A phenylalanine on one of the target's helices was the landmark of this site, with binder side chains gathered around its ring. The target was a BrnT family toxin from Candidatus Blackburnbacteria, possibly a single domain of it, and the binder was a nanobody of 122 residues. Every structure and every effect on binding described here came from computer prediction, and none was measured.

The target sequence was: MPKPVDLSTIEGFDWDEANTIHIAKHNVDPKEAEEVFFDPRYKTIDDPKHSKTEERFVVYGKTGTERLLTVVFTVRSRKFRVVSARDMNREERRLYGKET

The starting nanobody was: QVQLVESGGGLVQAGGSLRLSCAASGRTDSILYTGWFRQAPGKERDIVAAIIGPGRYTYYADSVKGRFTISRDNAKNTVYLQMNSLKPEDTAVYYCNAAKMPLSSLENEHSWGQGTQVTVSS

Modelled complex:
Amino acid sequence: MPKPVDLSTIEGFDWDEANTIHIAKHNVDPKEAEEVFFDPRYKTIDDPKHSKTEERFVVYGKTGTERLLTVVFTVRSRKFRVVSARDMNREERRLYGKET
Amino acid sequence: QVQLVESGGGLVQAGGSLRLSCAASGRTDSILYTGWFRQAPGKERDIVAAIIGPGRYTYYADSVKGRFTISRDNAKNTVYLQMNSLKPEDTAVYYCNAAKMPLSSLENEHSWGQGTQVTVSS
């Protein structure tokens, strides 16, 4: 039985050259991606099904400079690993703006 | 459920300091971050500062950087906001917030305290 994820023990973010360069293609630096997780209005959804790979999650959120990002991440060894980060498209901005 | 109890608000002169405390209890196992928000009359509730997990990562709104410090005592499950060099525009009700990230839901969940008034006189 897999252990439930205990978010109270998350220690931070898992950055290396690979994911840092990947998000830089969208003019996103690691700090901007991290700020999305502090947006009190962030929204999460499951990524489309991962029948054979690690689970992925999507967060929609706003940075400290008001930039609206879509961030795809996994959880590894008590850290968030950002897989992708880019500006929201129109539909994502609409979903982010919906009342909760 | 997570219960949050704030303390430390009050009246202070411009340039003064206050320290807010937020003690969390209950089911804390899925909390992503704990933070402080503030709401002035007629305004929306805005983020002030936040701390993720055991205290490794912090966030500050631009308006408070260099003046406010958020910290966490993990043994007490308590988050603090040290507010220095206070200005009249910092006057607001300050709310403690615990944010969850439900990994299987479209929306996060927040627990909020009842708020503590901070008033900065000029």
């Amino acid at each position: 039985m897999p252990k439930p994820v205990d978010l109270s023990t998350i220690e931070g973010f898992d950055w290396d050259e690979a994911n840092t360069i990947h998000i830089a293609k969208h003019n996103v630096d690691p700090k901007e991606a991290e700020e999305v997780f502090f947006d009190p209005r962030y929204k999460t959804i499951d990524d489309p099904k991962h029948s054979k790979t690690e689970e992925r999650f999507v967060v929609y959120g706003k940075t400290g400079t008001e930039r609206l990002l879509t961030v795809v991440f996994t959880v590894r060894s008590r850290k968030f690993r950002v897989v992708s980060a880019r500006d929201m498209n129109r539909e994502e901005r609409r979903l982010y703006g919906k009342e909760t | 459920q997570v219960q949050l109890v704030e303390s430390g608000g009050g009246l202070v002169q411009a340039g003064g300091s206050l320290r807010l405390s937020c003690a969390a209890s209950g089911r804390t196992d899925s909390i992503l971050y704990t933070g402080w928000f503030r709401q002035a009359p007629g305004k929306e509730r805005d983020i002030v500062a936040a701390i993720i997990g055991p205290g490794r990562y912090t966030y500050y709104a631009d308006s408070v950087k260099g003046r406010f410090t958020i910290s966490r005592d993990n043994a007490k499950n308590t988050v603090y906001l040290q507010m220095n060099s206070l200005k009249p525009e910092d006057t607001a009700v300050y709310y403690c917030n615990a944010a969850k990230m439900p990994l299987s839901s479209l929306e996060n969940e927040h627990s909020w305290g009842q708020g503590t008034q901070v008033t900065v006189s000029s």

Residues were numbered sequentially along each chain, without an antibody numbering scheme. That landmark was the target's Phe38, surrounded by the binder's Tyr33, Ala50, Ile52, Tyr57 and Tyr59. Nearby, the binder's CDR3 loop made backbone hydrogen bonds with the target's Tyr42 and Thr44. Each mutant of the binder was compared with the parent sequence, meaning the best design up to that point.

The G53S mutant showed essentially unchanged predicted binding. In CDR2, Gly53 had only grazed the target's Ile10, and serine grazed Ser8 as well. Such faint contact apparently added little, and the parent sequence stayed as it was.

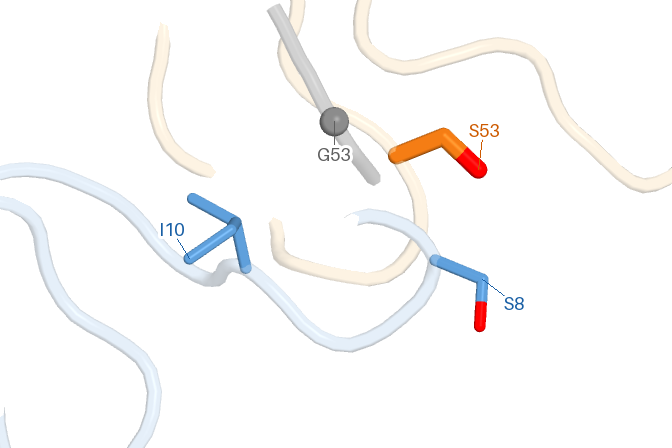
G53S is shown near the target's Ser8 and Ile10, with the old residue in gray, the new side chain in orange and target residues in blue. Only one of the repeated predictions is pictured each time, with dashes for its possible hydrogen bonds; the text goes by what most predictions agree on, which may be fewer bonds.

Under Y59D, the predicted affinity moved sharply downward. Tyr59 in CDR2 had lain against the target's Glu35, Phe38 and Gly64, whereas the mutant could not be placed reliably on the target. Aspartate removed an aromatic surface and would have brought negative charge toward Glu35, either of which could have been costly. It was discarded.

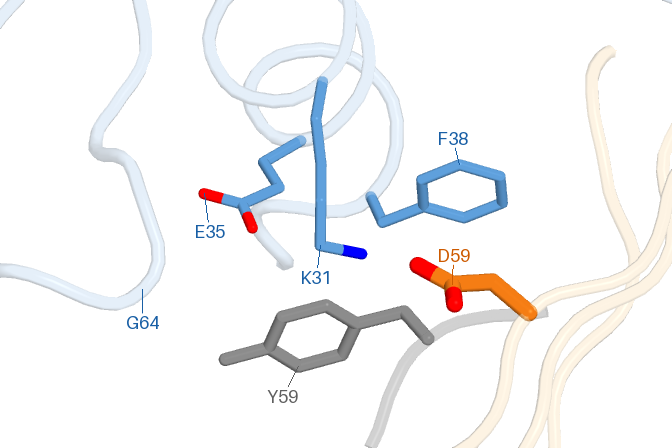
Y59D is shown with the target's Lys31, Glu35, Phe38 and Gly64.

For the S104G mutant, binding probably improved, according to the prediction. Ser104 in CDR3 had merely brushed the target's Asp46, while glycine made a backbone hydrogen bond to the target's Thr44. The backbone pairing with Thr44 shifted from the binder's Leu106 to its Ser105, and Leu106 reached the target's Leu95. Glycine permits unusual backbone angles, which may have let the loop settle against this strand. This mutant became the parent sequence.

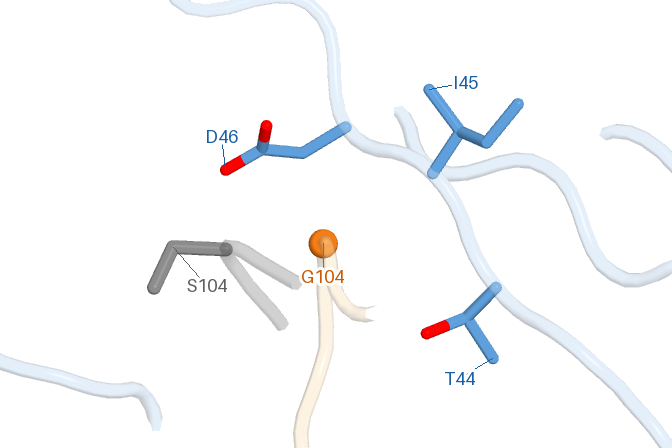
S104G is shown beside the target's Thr44, Ile45 and Asp46.

Relative to that parent sequence, I31R seemed to favor formation of the modelled complex. Both isoleucine and arginine at this CDR1 position made only glancing contact with the target's Ser8, although the binder's Pro54 now rested on the target's Thr9. Arginine suits an exposed position, but the contacts offered no clear explanation. The substitution was carried forward alongside S104G.

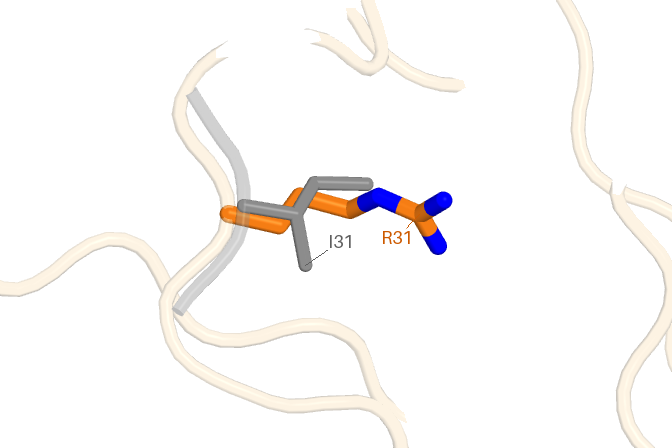
I31R is shown with no target residue close enough to be drawn.

With Y57F, the computed association seemed to deteriorate severely. Tyr57 in CDR2 had covered the target's Gly12 and Phe13 and formed a hydrogen bond to its Glu34. Phenylalanine lacks the hydroxyl for that bond, which may have mattered in this background, but the mutant gave no dependable structure to inspect. Tyrosine stayed.

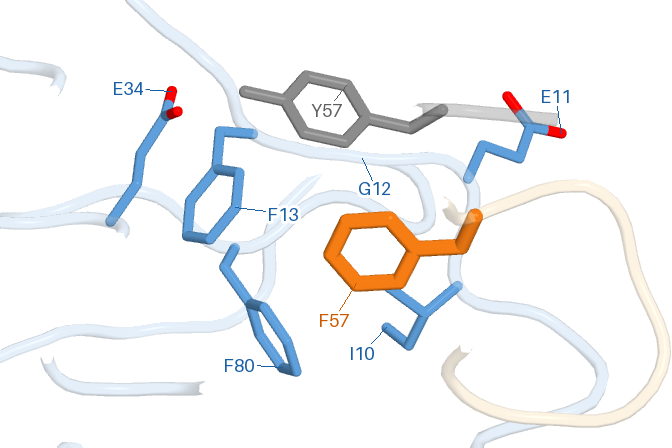
Y57F is shown among target residues including Gly12, Phe13 and Glu34.

R31I/Y57F/L106G was expected to weaken binding greatly. The binder's new Phe57 lay against the target's Gly12, Phe13, Glu34 and Phe38 without the hydrogen bond, and the restored Ile31 remained peripheral. Gly106 bonded to the target's Thr44 through its backbone but gave up leucine's packing on Lys43, Ile45 and Leu95. The binder's Pro102 and Gly104 also lost their bonds to Thr44. The blame could not be divided among the three substitutions, and none was kept.

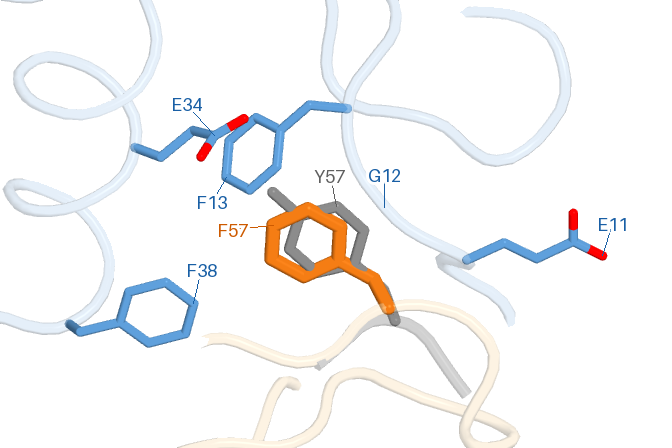
Y57F, from the triple mutant, is shown with the target's Gly12, Phe13, Glu34 and Phe38.

The S30G mutant showed reduced predicted binding. Ser30 in CDR1 had just skimmed the target's Ser8, and glycine skimmed Asp6, Leu7 and Ser8. These marginal contacts did not account for the decline, and serine was retained.

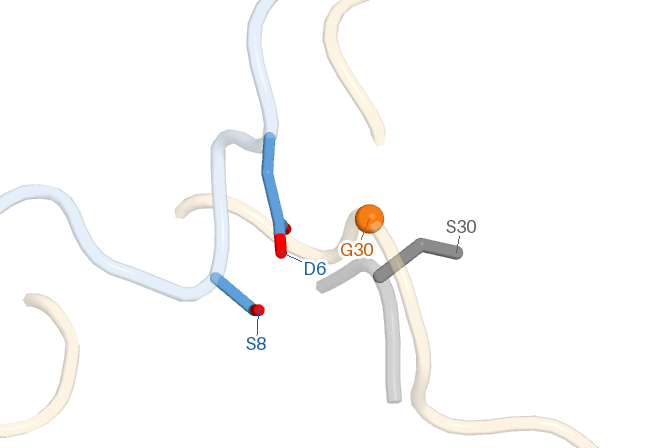
S30G is shown near the target's Asp6 and Ser8.

Under S30R, the modelled affinity also moved downward. Arginine, like serine, scarcely reached the target's Ser8. Elsewhere, the binder's Tyr33 gained a hydrogen bond to the backbone of the target's Phe38, and its Tyr57 gained packing, yet the mutant was rejected. Since both a smaller and a larger residue fared worse, serine may have helped to shape CDR1 itself.

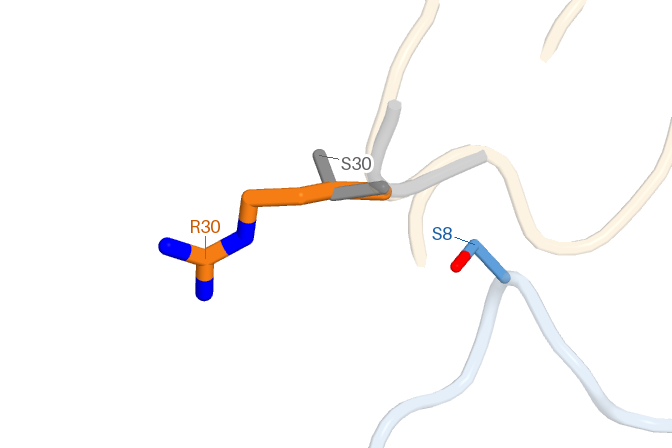
S30R is shown near the target's Ser8.

For the L103T mutant, predicted binding deteriorated markedly. Leu103 in CDR3 had occupied a hydrophobic pocket formed by the target's Val5, Leu7, Phe57 and Phe73. Threonine reached only Leu7, and the binder's Pro102 lost its backbone bond to the target's Thr44. A shorter, more polar side chain probably left the pocket poorly filled, and leucine stayed.

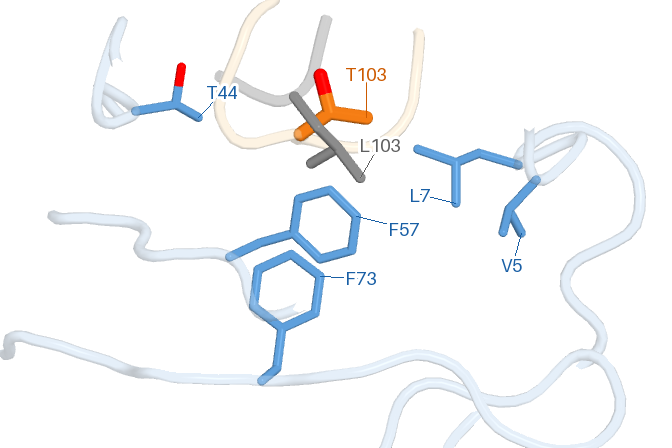
L103T is shown with the target's Val5, Leu7, Thr44, Phe57 and Phe73.

Relative to the parent sequence, Y33F/Y59W/L106A was predicted to disfavor complex formation strongly. Phe33 in CDR1 extended tyrosine's contact with the target's Phe38 to Phe37 and Phe80. Trp59 kept the packing on the target's Lys31, Glu35 and Phe38 but lost a hydrogen bond to Glu35. Ala106 no longer covered the target's Lys43, Ile45 and Leu95, and the binder's Met101 lost packing too. These losses plausibly outweighed the added aromatic contact, though no single cause was isolated. The combination was dropped.

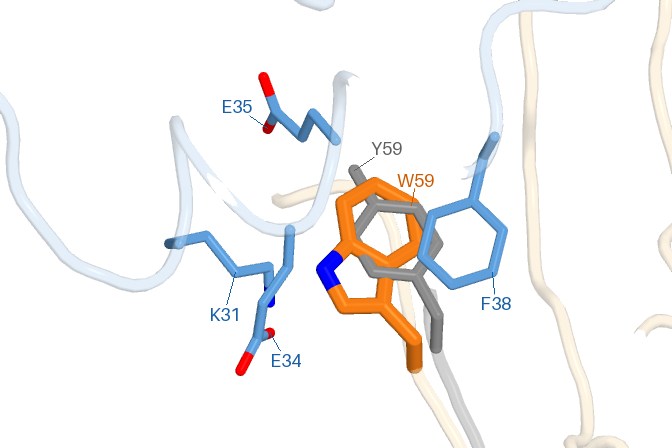
Y59W, from the triple mutant, is shown with the target's Lys31, Glu34, Glu35 and Phe38.

With G104R, the modelled association seemed to deteriorate steeply. Arginine packed against the target's Pro2 and Asp46 and formed salt bridges with Asp46 and Glu55, but glycine's backbone bond to the target's Thr44 disappeared. Exposed salt bridges often contribute little because water competes for the charges. As glycine had also outperformed serine here, backbone fit probably counted for more than anything a side chain offered. Glycine remained.

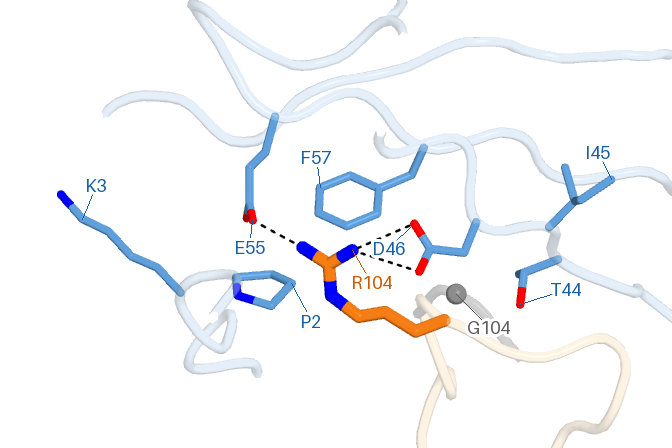
G104R is shown among target residues including Pro2, Thr44, Asp46 and Glu55.

I52F/G53S/P54S was expected to improve binding. In CDR2, Ile52 had contacted the target's Ile10 and Phe38, and phenylalanine extended this to Gly12, Phe13 and Phe80. Ser53 settled against the target's Ser8. Ser54 exchanged proline's contact with the target's Thr9 for a hydrogen bond to the Ile10 backbone and contact with Glu11, which the binder's Arg56 now met as well. A fuller aromatic cluster and a new polar anchor were both plausible contributors. G53S alone had been neutral in the starting design, but the individual shares here were unknown. All three entered the parent sequence.

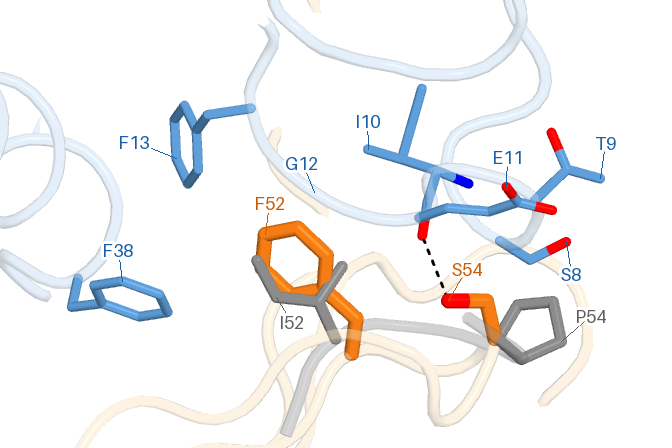
I52F and P54S are shown with the target's Ser8 through Phe13 and its Phe38.

The P102N mutant showed about the same predicted binding as its parent. Proline and asparagine at this CDR3 position both bonded to the target's Thr44 through the backbone, which may explain why the side chain mattered little. Small packing gains and losses appeared elsewhere, and proline was kept.

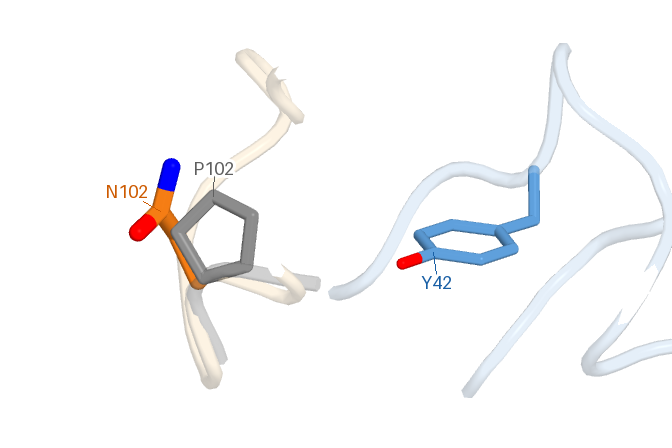
P102N is shown beside the target's Tyr42.

Under Y57F/A99S/H110I, the computed affinity hardly moved. The binder's Phe57 preserved the ring packing but lost the hydrogen bond to the target's Glu34. In CDR3, Ser99 bonded to the target's Tyr42, where alanine had made no consistent contact, and the binder's Asn108 bonded to it too. Ile110 still touched the target's Pro40 but lost histidine's bond to that backbone and its packing on Tyr42. The hydroxyl of the binder's Tyr57 was therefore not always essential, perhaps because the new bonds or the remodelled CDR2 compensated. The parent sequence was unchanged.

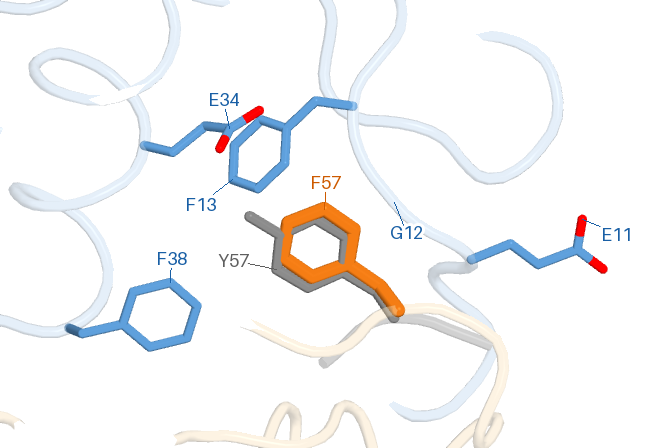
Y57F, from the triple mutant, is shown with the target's Glu11, Gly12, Phe13, Glu34 and Phe38.

For the F52Y/R56Q/L103R mutant, binding probably deteriorated a great deal, going by the prediction. Tyr52 retained phenylalanine's contacts and added the target's Glu11, but Gln56 lost arginine's salt bridge and packing with that glutamate. Arg103 abandoned the hydrophobic pocket and only grazed the target's Asp46. Burying a charge is costly, and L103T had already pointed to this pocket, so it was a likely culprit, though not an isolated one. The mutant was set aside.

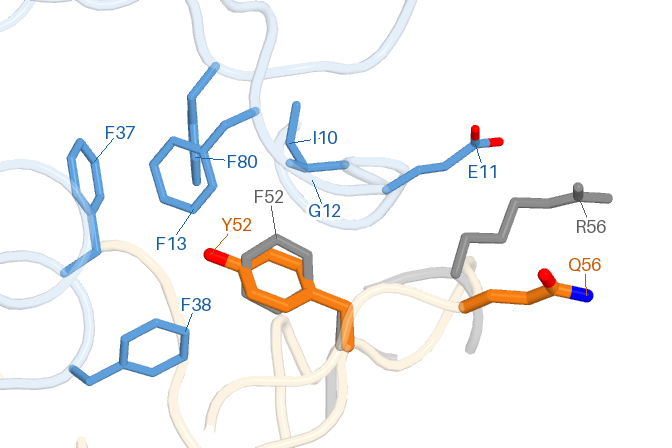
F52Y and R56Q are shown among target residues including Ile10, Glu11, Phe13, Phe38 and Phe80.

Relative to the parent sequence, Y57I/K100I/P102T seemed to disfavor the modelled complex heavily. The binder's Ile57 touched only the target's Glu11 and Gly12, giving up Phe13, Glu34 and Phe38. In CDR3, Ile100 grazed the target's Tyr42 just as lysine had, and Thr102 kept the backbone bond to Thr44. Losing the aromatic ring was the most visible change and a plausible cause, although it was not tested alone. None of these substitutions was adopted.

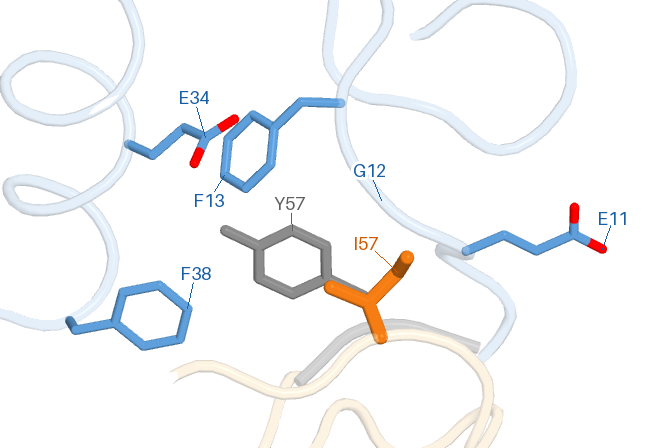
Y57I, from the triple mutant, is shown with the target's Glu11, Gly12, Phe13, Glu34 and Phe38.

The best design overall carried I31R/I52F/G53S/P54S/S104G. It was predicted to bind far better than the starting nanobody, with a confidently modelled interface.

Its sequence was: QVQLVESGGGLVQAGGSLRLSCAASGRTDSRLYTGWFRQAPGKERDIVAAIFSSGRYTYYADSVKGRFTISRDNAKNTVYLQMNSLKPEDTAVYYCNAAKMPLGSLENEHSWGQGTQVTVSS

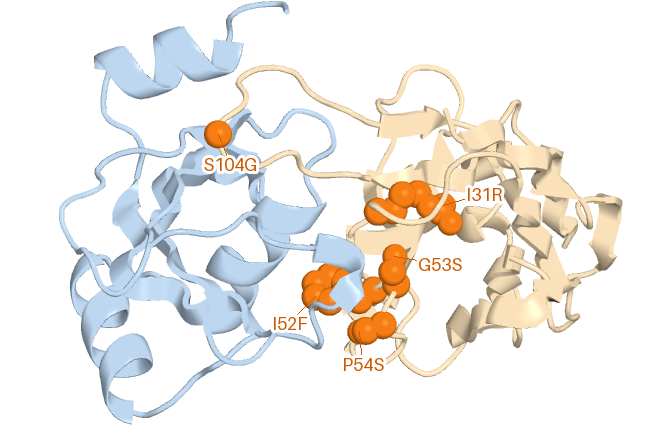
The whole final complex is shown with the target in pale blue, the binder in pale orange and the side chains that differ from the start as orange spheres.

Taken together, the predictions favored a binder that covered two hydrophobic patches and followed the strand at the target's Thr44. Around the target's Phe13 and Phe38, they favored aromatic rings at binder positions 52, 57 and 59, with tyrosine the safest choice at 57 and 59, next to Glu34 and Glu35. In the pocket of the target's Val5, Leu7, Phe57 and Phe73, they favored leucine at binder position 103, with Met101 packed alongside. Along the strand, they favored glycine at 104 for its backbone bond and, less certainly, leucine at 106 over the target's Ile45 and Leu95.

At the rim, the preferred binder had Ser30 and Arg31 in CDR1, with Ser54 and Arg56 meeting the target's Ile10 and Glu11, although the evidence for the latter pair came only from combined substitutions. The predictions argued against aspartate at binder position 59, polar or charged residues at 103, and small residues at 106, and against trading the backbone fit at 104 for salt bridges.